Designing a nanobody against the acetolactate synthase small subunit

The surface covered by this nanobody was a helix and the neighbouring loop and strand on the small subunit of acetolactate synthase from Bacillota. It offered hydrophobic side chains, polar groups and a stretch of backbone open to hydrogen bonding. Every structure and binding outcome here came from computation, not experiment.

Target sequence: MKEKLVLSVLVDNESGVLQRIASLFSRRAYNISSLTVSETEDEKFSRMTIETYTEPENFRQIKRQLLKLEIVEKVAELTAQNSVSSELLLVKVYAKGIDQKNALLELNAAYGSRVRDISLETFTLEYTGQGETIDSFIAELDEKFGIVELARTGITSLQRGEGSFTEDI

Starting nanobody: QVQLAETGGGLVQPGGARTLSCAASESIFRQSNIGWYRQAPGKPRELVAEIQISGKTIYGDSLKGRFTISRDNAANTVNLQMNNLAPEDTALYYCNALLFGRASVRSYWGQGTQVTVSS

Numbering is sequential along each chain, not by an antibody scheme. In the starting model, the nanobody's third binding loop, CDR3, ran alongside the target's strand, with Ala103, Val105 and Ser107 bonded backbone to backbone with target Val37, Leu35 and Ile32. CDR1 and CDR2 met the helix between target Gln19 and Arg27. Each round made substitutions in the working design, meaning the best nanobody so far, and was compared with it.

1. Phenylalanine went in place of Val105, which had packed against target Leu18 and Leu35. This was predicted to weaken binding greatly, and no reliable bound arrangement emerged. The ring was probably too bulky for a position held close to the target by backbone pairing. Valine stayed.

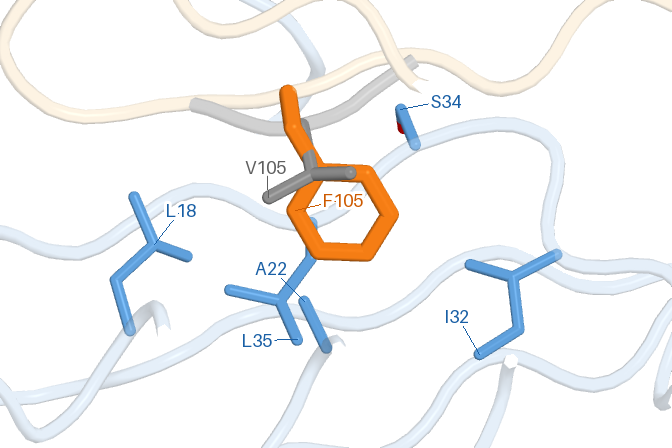
Phenylalanine (orange) in place of Val105 (gray), with target Leu18, Ala22, Ile32, Ser34 and Leu35 (blue). In every panel, a dashed line is a polar contact in that particular model; the description keeps to bonds found in a majority of the models.

2. Leucine in place of Ile53, in CDR2, came with tyrosine in place of Phe100, in CDR3. Ile53 had grazed target Gln19, while Phe100 had rested on target Leu18, Gln19 and Ala22. The modelled complex appeared far less stable, and both substitutions were dropped. The variant could not be placed with confidence. Burying tyrosine's hydroxyl may have been costly, but the two effects were not separated.

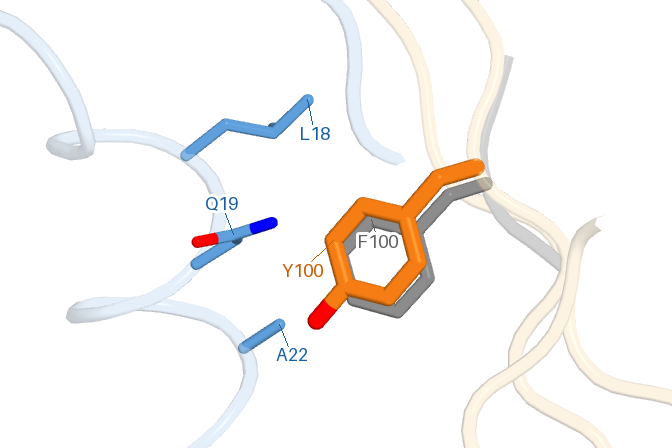
Tyrosine in place of Phe100, with target Leu18, Gln19 and Ala22.

3. Glycine went in place of Ser107, which had hydrogen-bonded to target Asn31 and paired with the backbone of target Ile32. Predicted affinity was higher, and this became the working design. Gly107 made backbone bonds to both Ile32 and Ser33 of the target. Binder Leu98 gained packing on target Ile32, while framework Trp109 lost its contacts with target Asn31. Removing the side chain may have let the loop settle better against the target.

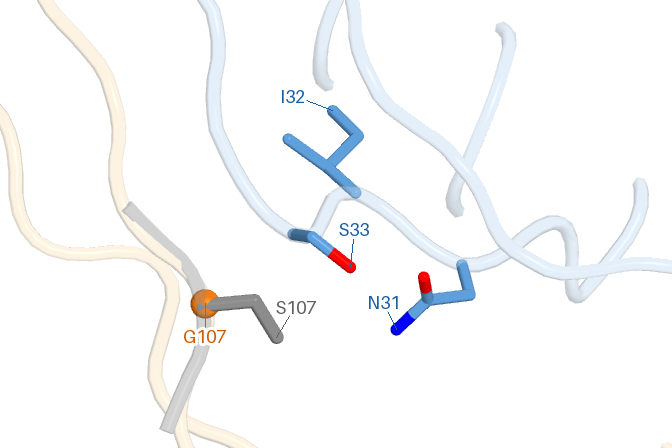
Glycine in place of Ser107, with target Asn31, Ile32 and Ser33.

4. Aspartate in place of Asn33, in CDR1, accompanied valine in place of Ile53. Asn33 had hydrogen-bonded to target Gln19, which Ile53 only brushed. The pair strongly disfavored predicted binding and was discarded. No dependable pose resulted. An uncompensated negative charge beside the helix was one possible cause, though the valine could also have contributed.

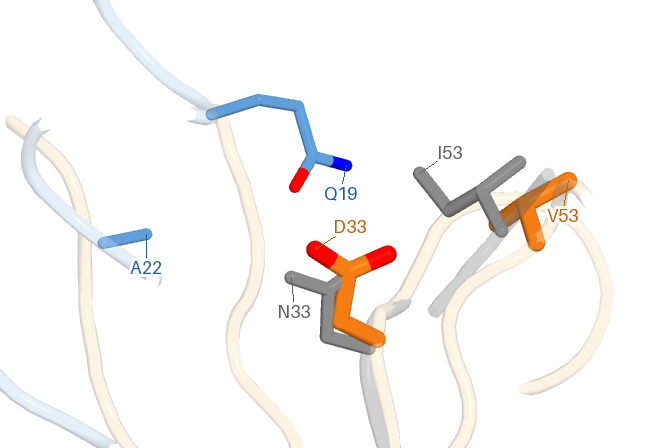
Aspartate in place of Asn33 and valine in place of Ile53, overlaid on the earlier pose, with target Gln19 and Ala22.

5. This round put tyrosine in place of Asn33, the partner of target Gln19, and isoleucine in place of Val105, which lay against target Leu18 and Leu35. Together they improved predicted binding, and both joined Gly107 in the working design. Tyr33 traded the hydrogen bond for packing on target Ala22. Ile105 kept valine's contacts and also reached target Ile32, and binder Ala103 packed on target Val37 as it had at the start. Fuller hydrophobic contact probably helped, although neither substitution could be credited alone.

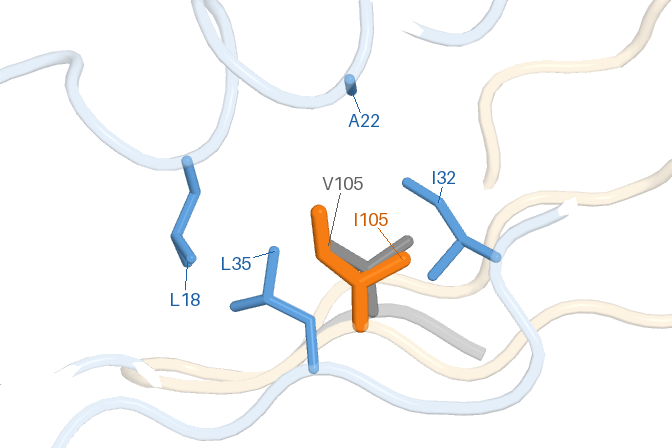
Isoleucine in place of Val105, with target Leu18, Ala22, Ile32 and Leu35.

6. Phenylalanine went in place of Leu98, the CDR3 residue leaning on target Ile32. The computed complex appeared much less stable, so leucine stayed. With no convincing pose to inspect, the likely explanation was that a rigid ring did not fit between the target's helix and loop.

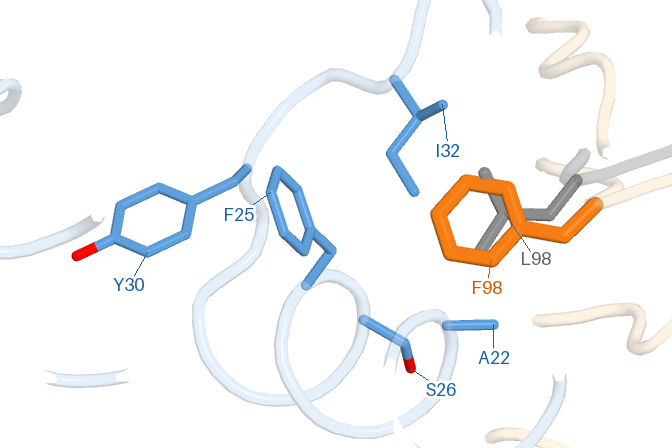
Phenylalanine in place of Leu98, with target Ala22, Phe25, Ser26, Tyr30 and Ile32.

7. Asparagine in place of Leu98 altered the same contact with target Ile32. Expected affinity was far lower, and the substitution was rejected. The binding position became uncertain. Asparagine is near leucine in size but polar, which suggested that this site needed hydrophobic character as well as fit.

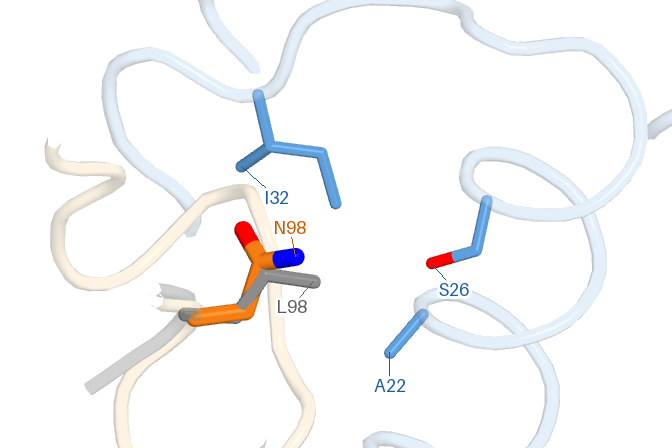
Asparagine in place of Leu98, overlaid on the earlier pose, with target Ala22, Ser26 and Ile32.

8. Glutamine in place of Ser104 came with threonine in place of Ile105. Ser104 had skimmed target Leu18, Leu35 and Thr36, and Ile105 had sat among target Leu18, Ile32 and Leu35. These CDR3 substitutions heavily disfavored modelled binding and were not kept. No trustworthy complex formed. Threonine branches like isoleucine but would bring a hydroxyl into a hydrophobic patch, a plausible penalty that could not be separated from the glutamine's effect.

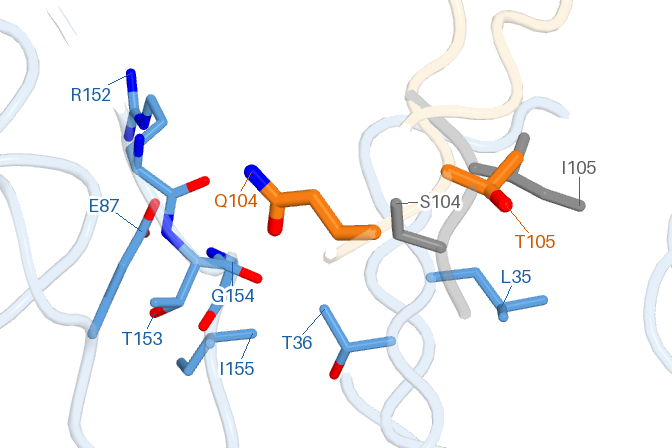
Threonine in place of Ile105 and glutamine in place of Ser104, overlaid on the earlier pose, with target residues including Leu35, Thr36, Glu87 and Arg152.

9. Isoleucine went in place of Leu98, the neighbour of target Ile32. This was predicted to weaken binding sharply, and leucine was retained. Ile98 packed on target Ala22 instead of Ile32. Because the two isomers are similarly hydrophobic, shape seemed to matter, with branching nearer the backbone apparently redirecting the side chain.

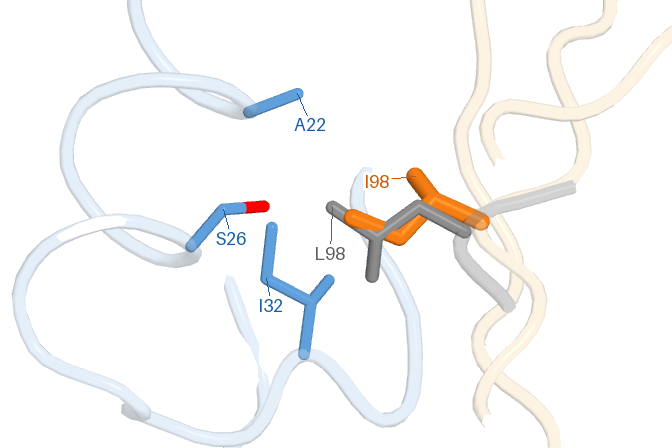
Isoleucine in place of Leu98, with target Ala22, Ser26 and Ile32.

10. Tryptophan in place of Ile105 was paired with aspartate in place of Arg106. Ile105 had occupied the hydrophobic patch, while Arg106 had formed a salt bridge with target Glu87 and lain against target Arg152 despite their like charges. The modelled complex appeared far less stable, and neither substitution was kept. Its geometry was unresolved. Crowding by tryptophan, repulsion between aspartate and target Glu87, or both could have been responsible.

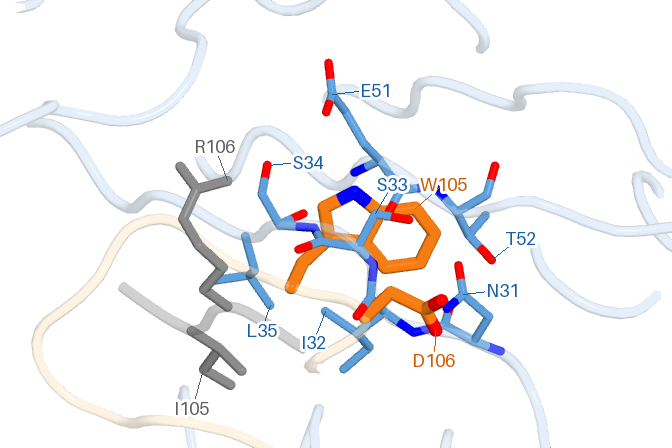
Tryptophan in place of Ile105 and aspartate in place of Arg106, overlaid on the earlier pose, with target residues including Ile32, Ser33, Ser34 and Leu35.

11. Asparagine in place of Tyr33 and serine in place of Gly107 restored two starting residues. Tyr33 had touched target Ala22, and Gly107 had bonded to the backbone of target Ile32 and Ser33. Predicted affinity was lower, so the working design stood. Asn33 regained its bond to target Gln19, Ser107 kept the backbone pairing and added a bond to the backbone of target Ile32, and binder Ser107 and Trp109 both bonded to target Asn31 again. The added hydrogen bonds brought no net benefit, perhaps because polar groups must give up water to make them.

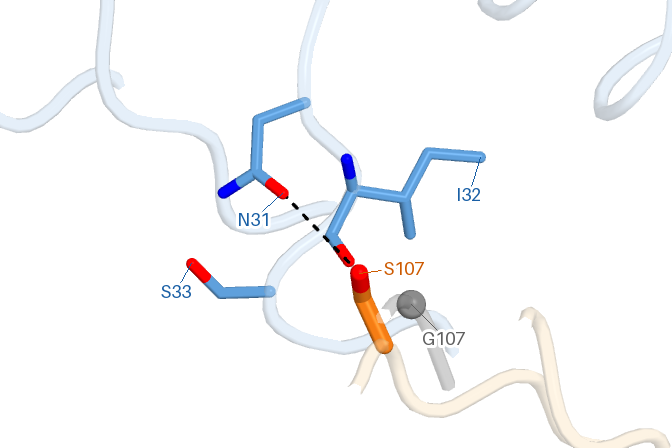
Serine in place of Gly107, with target Asn31, Ile32 and Ser33.

12. Asparagine went in place of Ser104, which had only light contacts, and phenylalanine in place of Ile105, which packed against target Leu18, Ile32 and Leu35. The combination strongly disfavored predicted binding and was set aside. No clear pose was found. The asparagine's part was unknown, but the result agreed with round 1, where phenylalanine alone seemed too large.

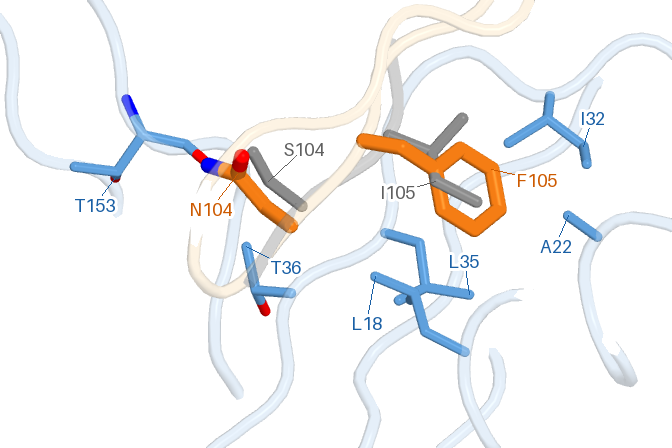
Phenylalanine in place of Ile105 and asparagine in place of Ser104, with target residues including Leu18, Ile32, Leu35 and Thr36.

13. Methionine went in place of Ile105, facing the same three hydrophobic target residues. It weakened computed binding greatly, and isoleucine stayed. The variant had no well-defined position on the target. Methionine is hydrophobic but longer and more flexible, so the site probably preferred the compact, strand-favoring shapes of valine and isoleucine.

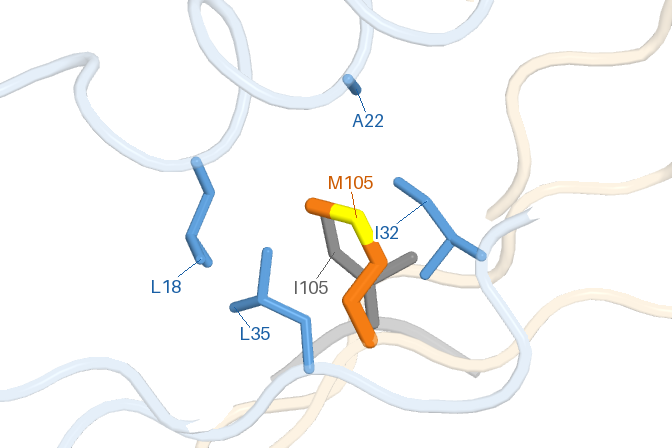
Methionine in place of Ile105, overlaid on the earlier pose, with target Leu18, Ala22, Ile32 and Leu35.

14. Glycine went in place of Arg102, a CDR3 residue that scarcely reached target Leu18. The modelled complex appeared about as stable as that of the working design, which was left unchanged. Gly102 made similarly faint contact, and binder Ile105 lost its packing on target Ile32. The arginine side chain apparently contributed little.

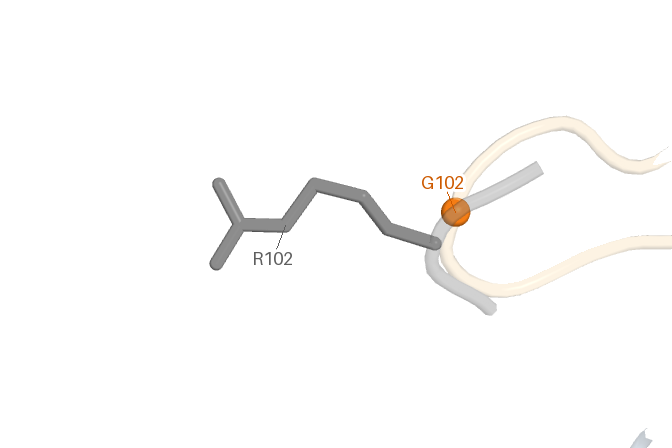
Glycine in place of Arg102, with no target residue near enough to draw.

15. Proline went in place of Arg102, at the same glancing contact with target Leu18. Predicted affinity was far lower, and arginine remained. No reliable pose was obtained. Since glycine had been tolerated, the likely cause was proline's constrained backbone, which may have distorted the loop just before it paired with the target's strand.

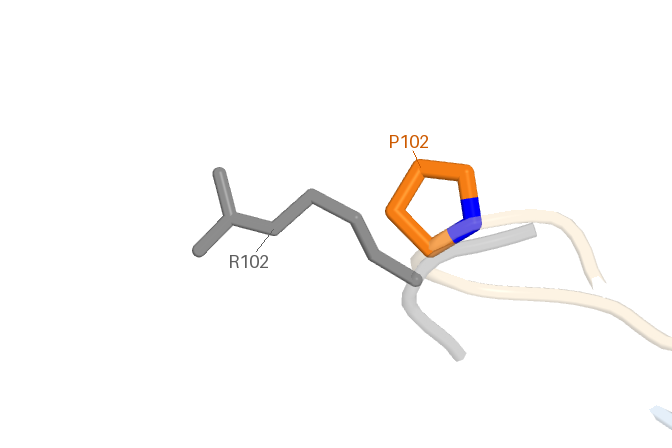
Proline in place of Arg102, overlaid on the earlier pose, with no target residue near enough to draw.

16. Glycine went in place of Ile58, which had rested against target Arg27. This CDR2 substitution greatly disfavored predicted binding and was dropped. Gly58 made no consistent contact with the target. Arginine's carbon chain offers a packing surface, and losing that contact, or loosening the binder's own backbone, probably explained the decline.

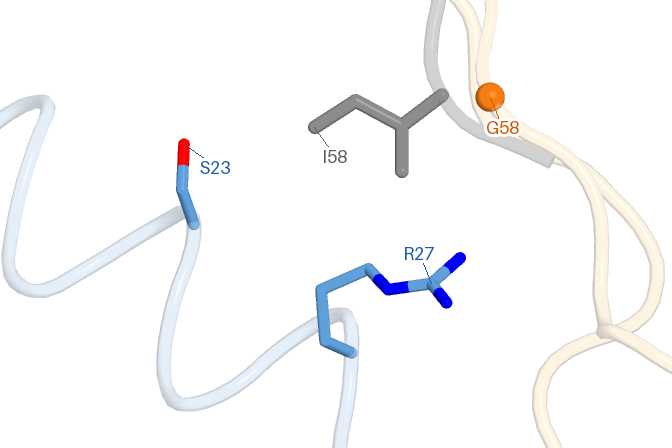
Glycine in place of Ile58, with target Ser23 and Arg27.

17. Tryptophan in place of Leu98 came with methionine in place of Arg102. The leucine had packed on target Ile32, and the arginine had brushed target Leu18. The pair was predicted to weaken binding severely and was discarded. It gave no credible bound arrangement. Earlier rounds made tryptophan's bulk the likelier cause, though methionine was never tested alone.

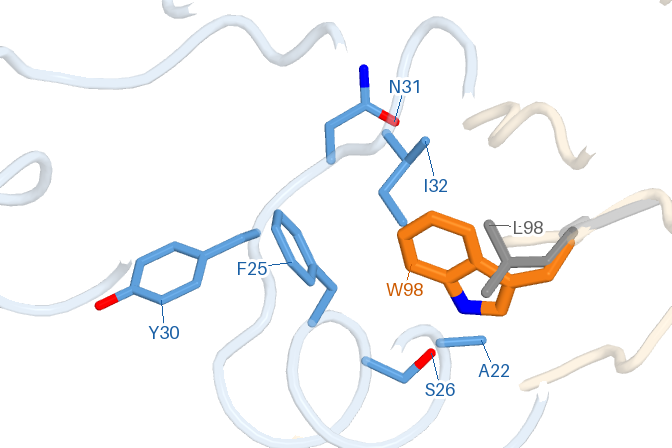
Tryptophan in place of Leu98, with target Ala22, Phe25, Ser26, Tyr30, Asn31 and Ile32.

18. Alanine went in place of Gly107, the backbone partner of target Ile32 and Ser33. The computed complex appeared much less stable, and glycine stayed. Ala107 lost those hydrogen bonds and only grazed both residues, while binder Ile105 lost its packing on target Ile32. The methyl group may have pushed the backbones apart. Serine had preserved backbone pairing here, perhaps because its hydroxyl made compensating bonds that alanine could not.

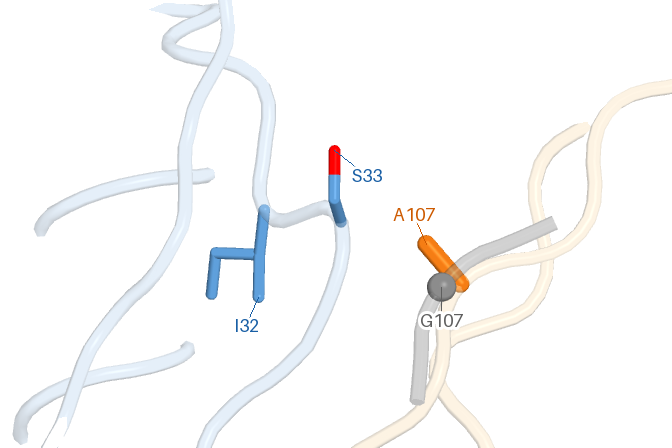
Alanine in place of Gly107, with target Ile32 and Ser33.

The best design overall came from round 5, with tyrosine in place of Asn33, isoleucine in place of Val105 and glycine in place of Ser107. Its predicted binding was far better than the starting nanobody's, although confidence in the modelled interface was only moderate.

Final nanobody: QVQLAETGGGLVQPGGARTLSCAASESIFRQSYIGWYRQAPGKPRELVAEIQISGKTIYGDSLKGRFTISRDNAANTVNLQMNNLAPEDTALYYCNALLFGRASIRGYWGQGTQVTVSS

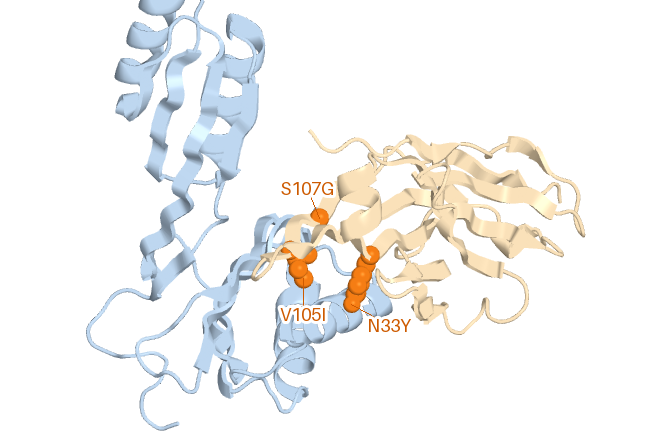
The whole final complex, with the target pale blue, the binder pale orange and the side chains that differ from the start as orange spheres.

For this target, the predictions favored a CDR3 that paired its backbone with target Val37, Leu35, Ser33 and Ile32 through binder positions 103, 105 and 107. Glycine served best at 107. Position 105 called for a compact, branched hydrophobic residue, isoleucine or valine, against target Leu18 and Leu35, and position 98 called for leucine against target Ile32. Along the helix, the favored design set Phe100 on target Leu18, Gln19 and Ala22, Tyr33 on target Ala22, and Ile58 on target Arg27. Binder Tyr37 and Glu50 hydrogen-bonded to target Ser26, and Arg106 formed a salt bridge with target Glu87, though these polar contacts were not tested individually.

The predictions argued against aromatic or long, flexible side chains at binder position 105, against larger, polar or differently branched ones at 98, and against alanine at 107 or glycine at 58. Position 102 could spare its side chain but did not tolerate proline. Aspartate at 33 or 106, tyrosine at 100 and threonine at 105 were also suspect, with less certainty because each was tried only alongside another substitution.